A phenylalanine near the C-terminus of the target, a DUF192 domain-containing protein from the Terrabacteria group, lay at the heart of the modelled site, between a strand and a short acidic tail. The binder was a nanobody, numbered sequentially along its chain rather than by an antibody scheme. All structures and binding effects described here were computed, not measured, and remain predictions.

Target sequence: MKATNFTRKTVLAQQVRTAFSFAERLVGLICTADFRTGMGLLLVPCSSIHTWFMRYPIDVIFLDRDDRVLKVAHSVPPFRLGPVVRGATKALELPAGVCRATGTEIDDVIEFTFEE

Starting nanobody: QVQLVETGGGLVQTGGSLRLSCKASGRNASKFLKGWFRQAPGKERDFVAKITYFDGSTTYADSVKGRFTISRDNASNMVYLLMNNLKPEDTAVYYCAADPRSSYRGYLPEDYQYWGQGTQVTVSS

Predicted complex (target, then binder):
């Protein structure tokens, strides 16, 4: 699926994977060697993230149930455990720098679109 | 493409119940945002209910909250609208709608790309 910042009219990623299971959410991007512009991972449900055993920094967008941005974490380095984000139900993980490049801020609305 | 077919409409007495069904077919149709709308004679299509893919969150119009229940069965690509305690003002053509975009929107007819043909619900006094 594709992720866009509906508020800013910008594209965040063309290919977003979803992690629903506990195992998928726990693994996250650990086994992903090439996480480049155009890629993303959506964790559902999610209110906190970790970057243990990660090979590169990432951007993280925390979303409420209406896909409104609650928090933007820029360039989160490996080997970190983030705090619980109150009200978050999802987390969108993106390559580092994507949120700055798109001007993504708190209260922006994110739109996900499935391919037909 | 995605196709939607409604069934289950009919004539019912005030205070009665009906269950509408919508079969969705097509690629990724189970992942789309699903909604129910209704159109009374001489009026615009009004939002009734919606259900999202990610967590199955439901939202209802104030006029139907507590009486109507939207649900889904992803294995069969079905969406349901259980209507309880029906009133004459619920008389309308009911439409199933679907959209490939996420749930932030879905309150207006223009938020949905795909529509069923509609099924008539008539609530008699």
């Amino acid at each position: 699926m594709k992720a866009t910042n509906f508020t800013r009219k910008t594209v965040l990623a063309q290919q977003v994977r979803t992690a629903f299971s506990f195992a998928e959410r726990l693994v996250g991007l650990i086994c992903t060697a090439d996480f480049r512009t155009g890629m993303g991972l959506l964790l559902v449900p999610c209110s906190s993230i970790h970057t243990w055993f990660m090979r590169y920094p990432i951007d993280v967008i925390f979303l409420d149930r209406d896909d409104r941005v609650l928090k933007v974490a820029h360039s989160v380095p490996p080997f970190r455990l983030g705090p619980v984000v109150r009200g978050a139900t999802k987390a969108l993980e993106l390559p580092a720098g994507v949120c700055r490049a798109t001007g993504t801020e708190i209260d922006d609305v994110i739109e996900f679109t499935f391919e037909e | 493409q995605v196709q939607l077919v409604e069934t289950g409409g009919g004539l019912v007495q005030t205070g009665g119940s009906l269950r509408l069904s919508c079969k969705a077919s097509g690629r990724n149709a189970s992942k789309f945002l699903k909604g129910w709308f209704r159109q009374a004679p001489g009026k615009e299509r009004d939002f009734v209910a919606k259900i999202t893919y990610f967590d199955g969150s439901t939202t209802y119009a104030d006029s139907v909250k507590g009486r109507f229940t939207i649900s889904r069965d992803n294995a069969s690509n079905m969406v349901y609208l259980l209507m309880n305690n029906l009133k004459p003002e619920d008389t309308a053509v009911y439409y199933c709608a679907a959209d490939p975009r996420s749930s932030y929107r879905g309150y207006l007819p223009e938020d949905y790309q795909y529509w069923g043909q509609g099924t008539q619900v008539t609530v008699s006094s």

In the starting model, that residue, target Phe114, was surrounded by binder Lys31 and Phe32 of CDR1 and Tyr53 and Phe54 of CDR2. CDR3 ran alongside the target strand ending at Thr113. Every swap below was made in the binder, on the best design so far.

In silico, swapping proline 100 to isoleucine in CDR3 lowered affinity sharply relative to the starting design. Pro100 had made a backbone hydrogen bond with target Phe114 and rested against Glu116. The variant gave no reliable bound structure, so the loss could not be traced to a particular contact.

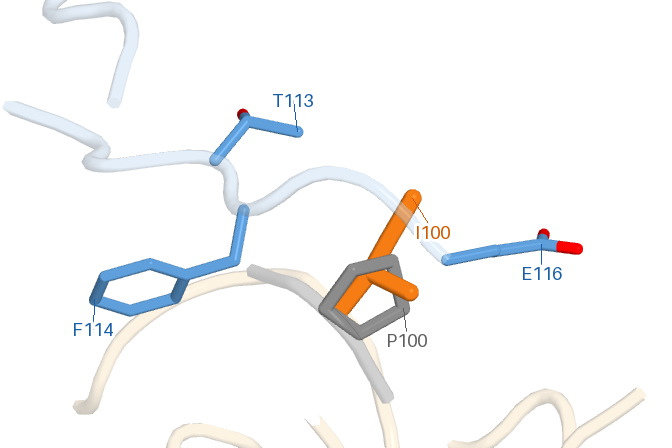
Proline 100 to isoleucine near target Thr113, Phe114 and Glu116, with the old side chain in gray, the new one in orange and target residues in blue. The close-ups each come from a single predicted structure, whose polar contacts are dashed; the text goes by what most predictions agree on, which may be fewer bonds.

Changing tyrosine 114 to tryptophan, at the end of CDR3, reduced predicted binding. Both rings lay against target Glu116, but only tyrosine hydrogen-bonded to it, and binder Pro100 also lost touch with that glutamate. A polar partner for Glu116 seemed to matter more than a larger ring.

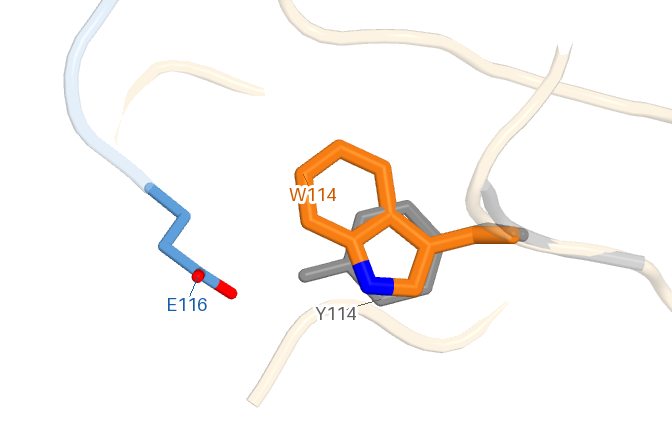
Binder tyrosine 114 to tryptophan, beside target Glu116.

With lysine 31 changed to glutamine in CDR1, the modelled complex appeared less stable than the starting one. Either side chain touched target Phe114. Binder Phe32 gained contact with Glu116 while Arg101 left Thr113. These shifts did not clearly explain the decline, although removing a positive charge near an acidic tail may have contributed.

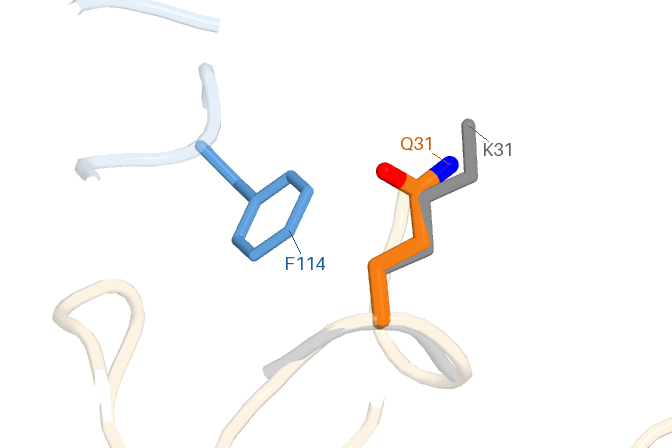
Lysine 31 to glutamine, beside target Phe114.

The variant with phenylalanine 54 to tyrosine in CDR2 declined in computed affinity. Phe54 had nestled among target Met1, Phe20, Leu42, Val44, Lys90, Phe112 and Phe114. Tyrosine hydrogen-bonded to Asp67, and binder Asp55 gained a salt bridge with Lys90, but the ring lost Phe20, Val44 and Phe114. Accommodating a hydroxyl probably cost more in this largely nonpolar pocket than the polar bonds returned.

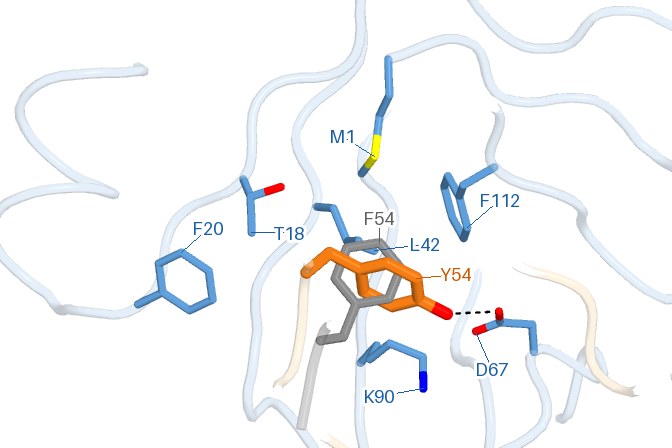
Phenylalanine 54 to tyrosine, among target Met1, Phe20, Leu42, Asp67, Lys90 and Phe112.

Together, proline 100 to phenylalanine, serine 103 to glutamate and tyrosine 114 to asparagine greatly reduced predicted binding. The original residues had supplied the backbone bond to target Phe114, a glancing approach to Arg65 and Asp67, and a hydrogen bond to Glu116, respectively. The variant could not be placed on the target with confidence, and no single swap could be blamed.

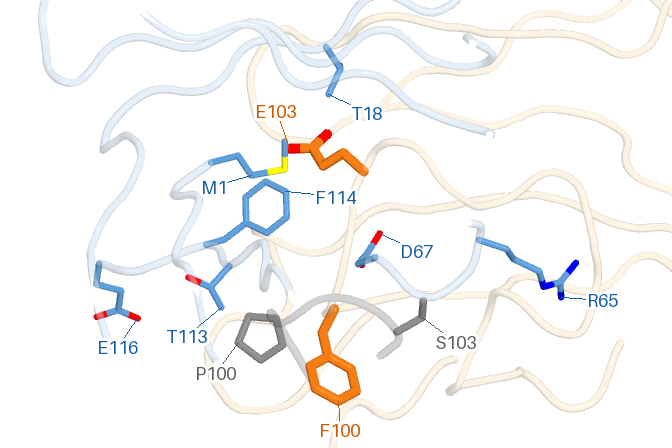
Proline 100 to phenylalanine and serine 103 to glutamate, with target Arg65, Asp67, Thr113, Phe114 and Glu116.

Carrying serine 57 to tyrosine, proline 100 to arginine and tyrosine 104 to phenylalanine, the modelled complex appeared more stable than the starting one. In CDR2, Tyr57 lay against target Arg65, which serine had only grazed. In CDR3, Arg100 kept the backbone bond to Phe114 and leaned on Thr113 instead of Glu116, while Phe104 retained Phe6 and Val109 and added Glu111. Fuller packing and added positive charge near the acidic tail were both plausible causes, but the swaps' shares could not be separated. All three were carried forward.

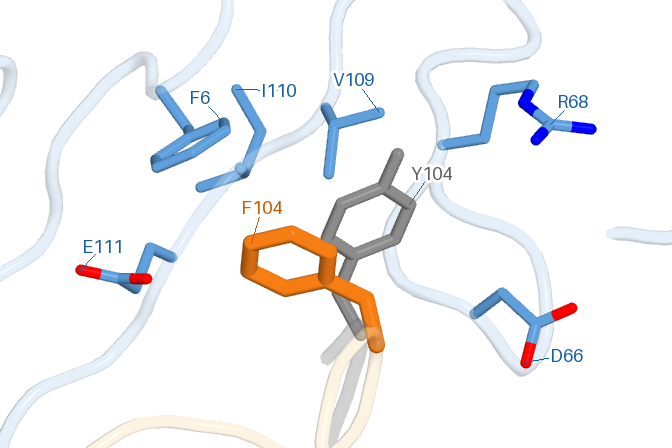
Tyrosine 104 to phenylalanine, near target Phe6, Val109 and Glu111.

In silico, phenylalanine 104 to glutamate lowered affinity relative to this new best design. Glutamate still touched target Val109 but lost Phe6 and Glu111. The position appeared to suit an aromatic ring, whereas a carboxylate would offer little to the nonpolar residues and could be repelled by Glu111.

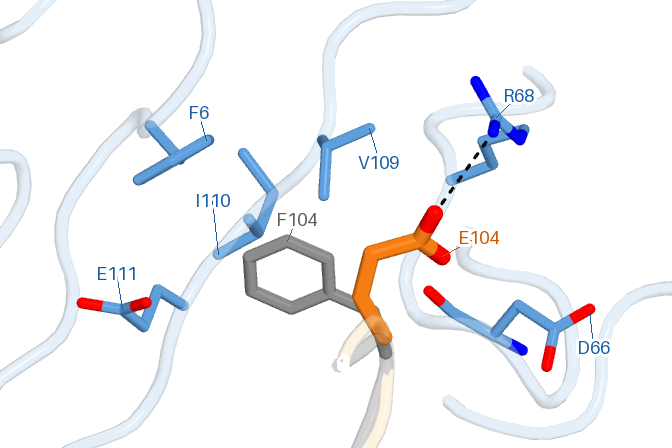
Phenylalanine 104 to glutamate, near target Phe6, Val109 and Glu111.

Swapping tyrosine 114 to arginine boosted predicted binding. The hydrogen bond to target Glu116 became a salt bridge, and the backbone of binder Val2, in the framework, gained a hydrogen bond to the same residue. Taken with the tryptophan variant, this suggested that Glu116 favored a well-placed hydrogen-bond donor, especially a charged one. Arg114 joined the three earlier swaps in the best design so far.

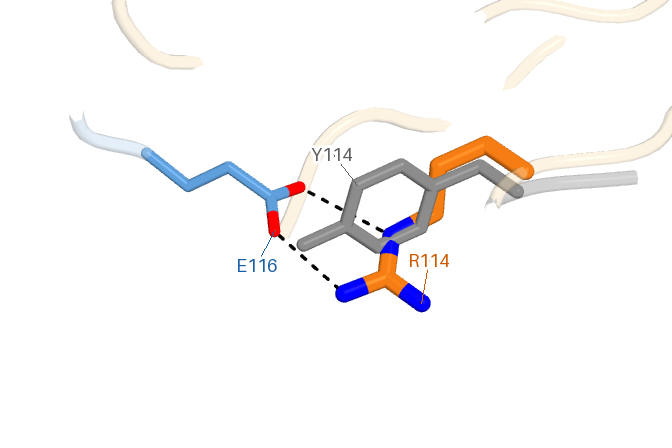
Binder tyrosine 114 to arginine, beside target Glu116.

With arginine 100 changed to leucine, the modelled complex appeared far less stable than the best design so far. Leucine touched target Glu116 but lost Thr113 and the backbone bond to Phe114. Binder Ser102 also lost its packing and its side-chain hydrogen bond to Phe112, and new contacts elsewhere did not compensate. Because a backbone bond requires no particular side chain, its loss suggested that leucine had shifted CDR3 along the target.

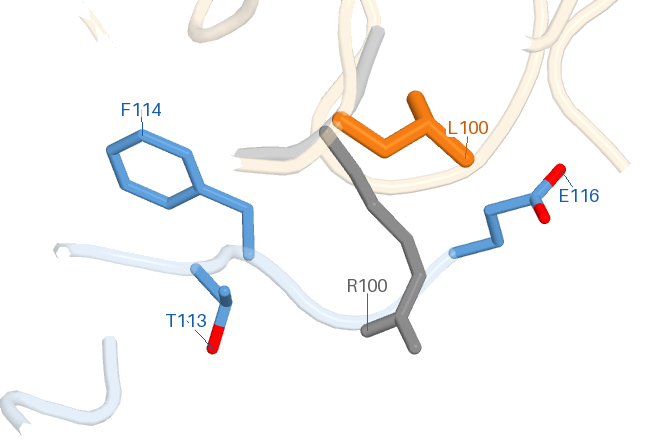
Arginine 100 to leucine, near target Thr113, Phe114 and Glu116.

Computed affinity fell steeply for the variant with tyrosine 53 to aspartate. The CDR2 tyrosine had lain against target Phe20 and Phe114, whereas aspartate made no lasting contact, and neighboring binder Phe54 lost Lys90. A short, charged side chain was probably unable to cover those aromatic rings.

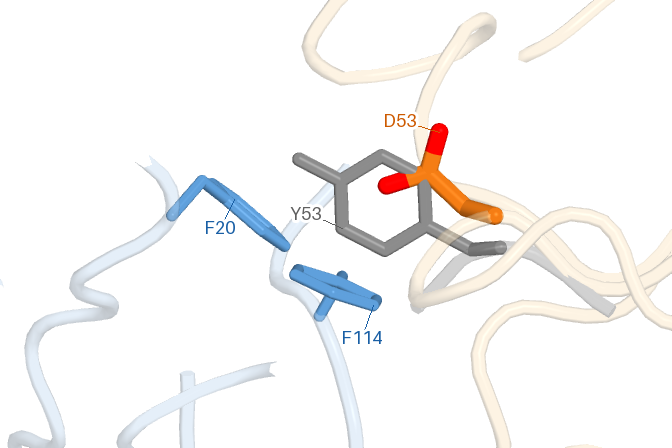
Tyrosine 53 to aspartate, near target Phe20 and Phe114.

Combining tyrosine 57 to arginine, arginine 100 to tyrosine and arginine 114 to asparagine markedly weakened predicted binding. Arg57 still met target Arg65, but now brought like charges together. Tyr100 preserved the Thr113 contact and the backbone bond to Phe114, while Asn114 gave up the salt bridge to Glu116. Repulsion and the lost ion pair were both plausible costs, though neither was isolated.

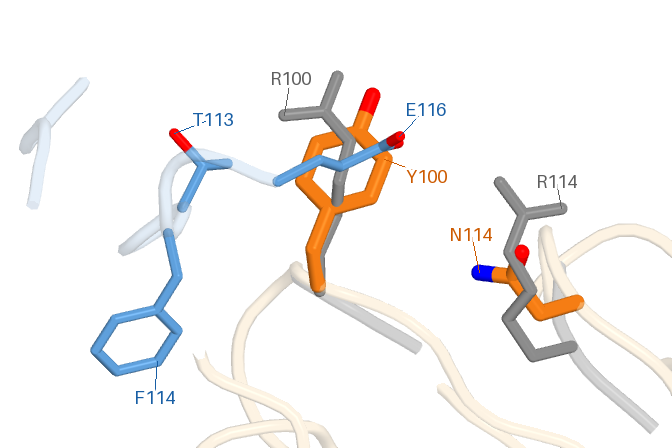
Binder arginine 100 to tyrosine and arginine 114 to asparagine, near target Thr113, Phe114 and Glu116.

Carrying tyrosine 53 to glutamate, the modelled complex appeared much less stable than the best design so far. Longer than aspartate, glutamate reached target Phe114, but it still missed Phe20. The two acidic variants together suggested that reach alone was insufficient, and that this spot favored a broad, uncharged surface.

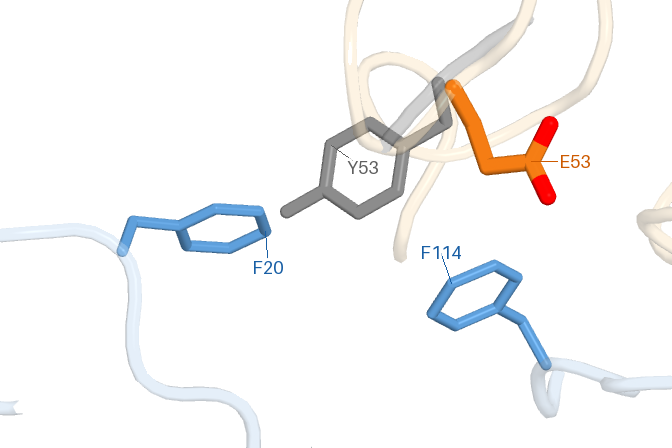
Tyrosine 53 to glutamate, near target Phe20 and Phe114.

In silico, affinity dropped sharply with arginine 100 to tyrosine, serine 102 to threonine and arginine 105 to tyrosine, all in CDR3. Tyr100 again kept the contacts of arginine. Thr102 held the backbone pairing with target Phe112 and added contact with Phe114, but lacked serine's side-chain hydrogen bond to the Phe112 backbone. Tyr105 touched Phe6 in place of the salt bridge to Glu111. Losing these polar bonds and two positive charges may have outweighed the new contacts.

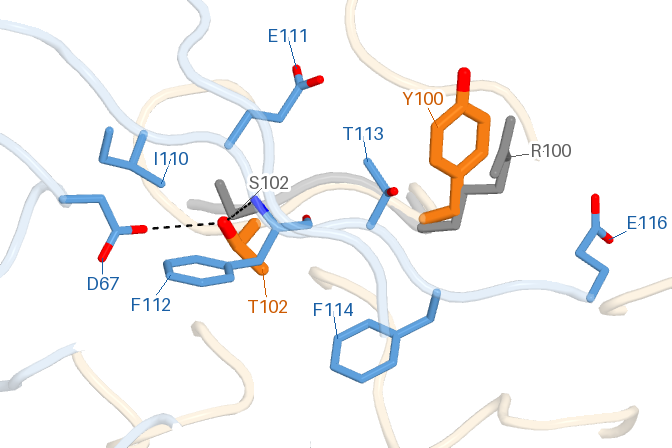
Serine 102 to threonine and arginine 100 to tyrosine, along target Glu111, Phe112, Thr113 and Phe114.

Asparagine 28 to threonine, tyrosine 57 to serine and serine 102 to histidine jointly reduced predicted binding. In CDR1, Thr28 retained the hydrogen bond to the backbone of target Glu115, although binder Arg27 lost its salt bridge to that residue. Ser57 only brushed Arg65. His102 kept the backbone pairing with Phe112 but lost the side-chain bond and packed against Phe114 instead. Any of these losses could have contributed.

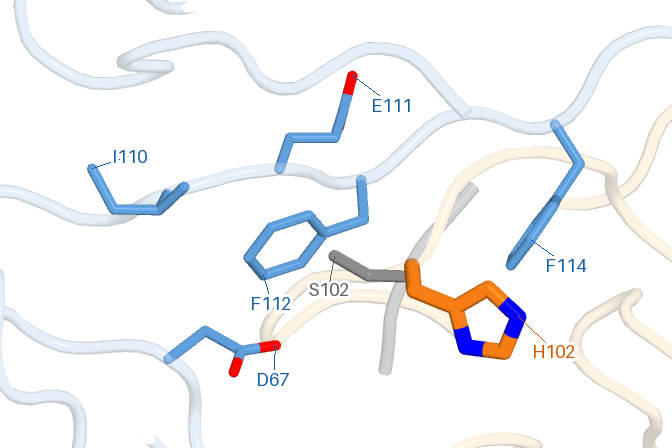
Serine 102 to histidine, near target Asp67, Phe112 and Phe114.

With aspartate 55 changed to tyrosine in CDR2, the modelled complex appeared less stable than the best design so far. Aspartate had made only marginal contact with target Arg65 and Lys90, while tyrosine settled against Val44 and Pro45. However, binder Phe54 lost Phe114, and Ser102 and Phe104 lost packing against Phe112 and Glu111. The ring may have gained its contacts by displacing the rest of the interface, and it also removed a negative charge near two basic residues.

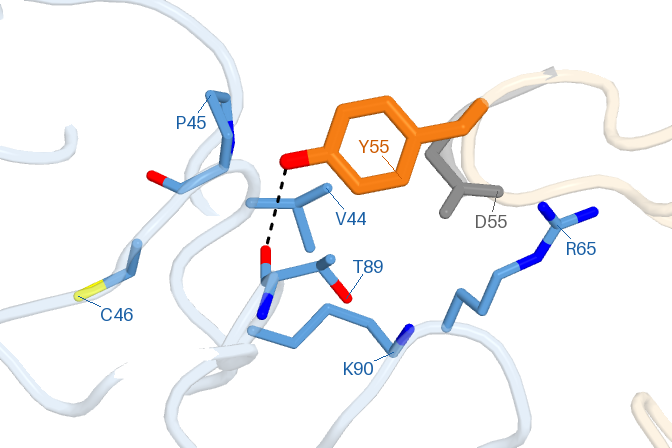
Aspartate 55 to tyrosine, near target Val44, Pro45, Arg65 and Lys90.

The variant with phenylalanine 54 to tyrosine, aspartate 55 to threonine and arginine 105 to lysine declined greatly in computed affinity. Tyr54 stayed in the pocket but lost target Thr18 and Lys90, and Thr55 scarcely reached Val44. Lys105, though still positive, touched Phe6 rather than pairing with Glu111. Tyr54 had been unfavorable alone in the starting design, but its share of this larger loss was unresolved.

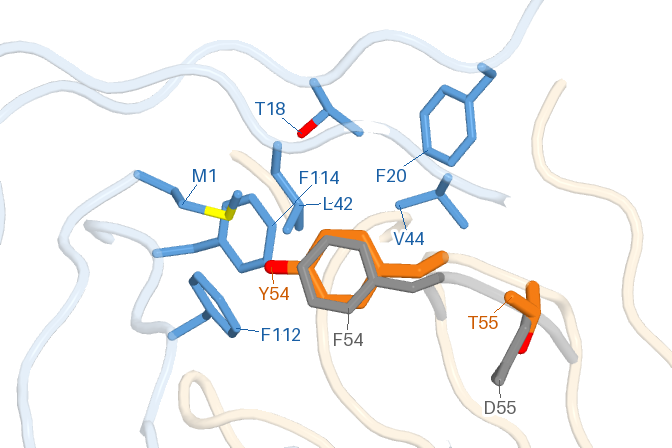
Phenylalanine 54 to tyrosine and aspartate 55 to threonine, among target Met1, Phe20, Leu42, Val44, Phe112 and Phe114.

Together, asparagine 28 to serine, tyrosine 57 to phenylalanine and serine 103 to leucine strongly reduced predicted binding. Ser28 kept the bond to the backbone of target Glu115, and Phe57 stayed against Arg65. Leu103 found no steady partner where serine had skirted Arg65 and Asp67. Binder Arg27 again lost its salt bridge to Glu115, but these modest changes did not readily account for so large a decline.

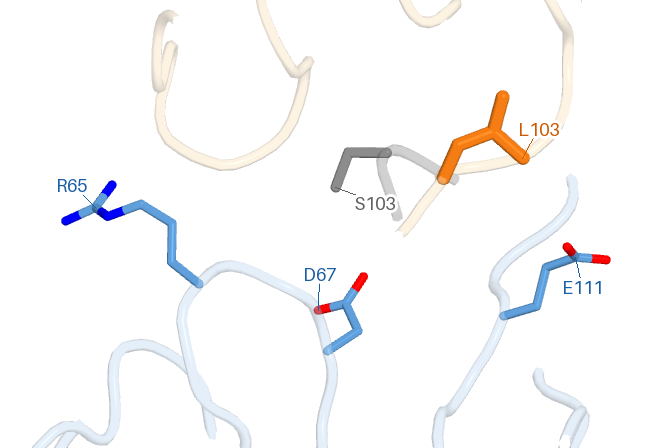
Serine 103 to leucine, near target Arg65, Asp67 and Glu111.

Carrying phenylalanine 32 to lysine in CDR1, the modelled complex appeared far less stable than the best design so far. Lysine stayed against target Glu116 and hydrogen-bonded to the backbone of Glu115, but abandoned Phe114. The bond from binder Val2 to Glu116 and the side-chain bond from Ser102 to Phe112 also disappeared. Even beside the acidic tail, a positive charge seemed a poor substitute for a ring against Phe114.

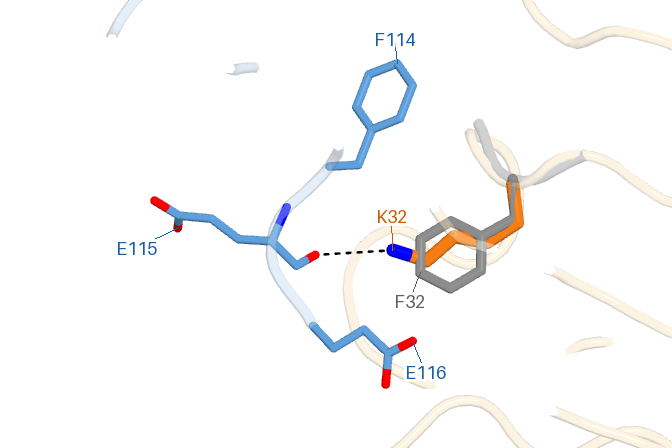
Phenylalanine 32 to lysine, near target Phe114, Glu115 and Glu116.

The best design overall carried serine 57 to tyrosine, proline 100 to arginine, tyrosine 104 to phenylalanine and tyrosine 114 to arginine. It was predicted to bind far better than the starting nanobody, with moderate confidence in the modelled interface.

Final nanobody: QVQLVETGGGLVQTGGSLRLSCKASGRNASKFLKGWFRQAPGKERDFVAKITYFDGYTTYADSVKGRFTISRDNASNMVYLLMNNLKPEDTAVYYCAADRRSSFRGYLPEDYQRWGQGTQVTVSS

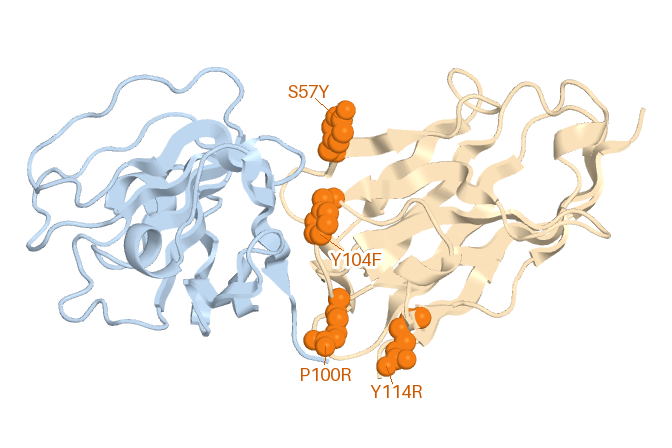
The whole final complex, with the target in pale blue, the binder in pale orange and side chains that differ from the start as orange spheres.

Overall, the predictions favored an aromatic core bordered by positive charge. Binder Phe54 filled the nonpolar pocket around target Leu42, Val44 and Phe112, Tyr53 and Phe32 enclosed target Phe114, and Phe104 covered Phe6 and Val109. In CDR3, Arg100 and the small, polar Ser102 held the backbone of target Phe114 and Phe112. Binder Arg105, Arg27 and Arg114 paired with target Glu111, Glu115 and Glu116, respectively, and Tyr57 lay against Arg65. Of these arginines, only Arg114 was tested alone as a gain, and the preferences at 57, 102 and 105 rested on combined swaps. The predictions disfavored charged replacements for the rings at 32, 53 and 104, a hydroxyl on the ring at 54, a bulky ring at 55, leucine or isoleucine at 100, glutamine at 31, and residues at binder position 114 that left Glu116 without their polar bond.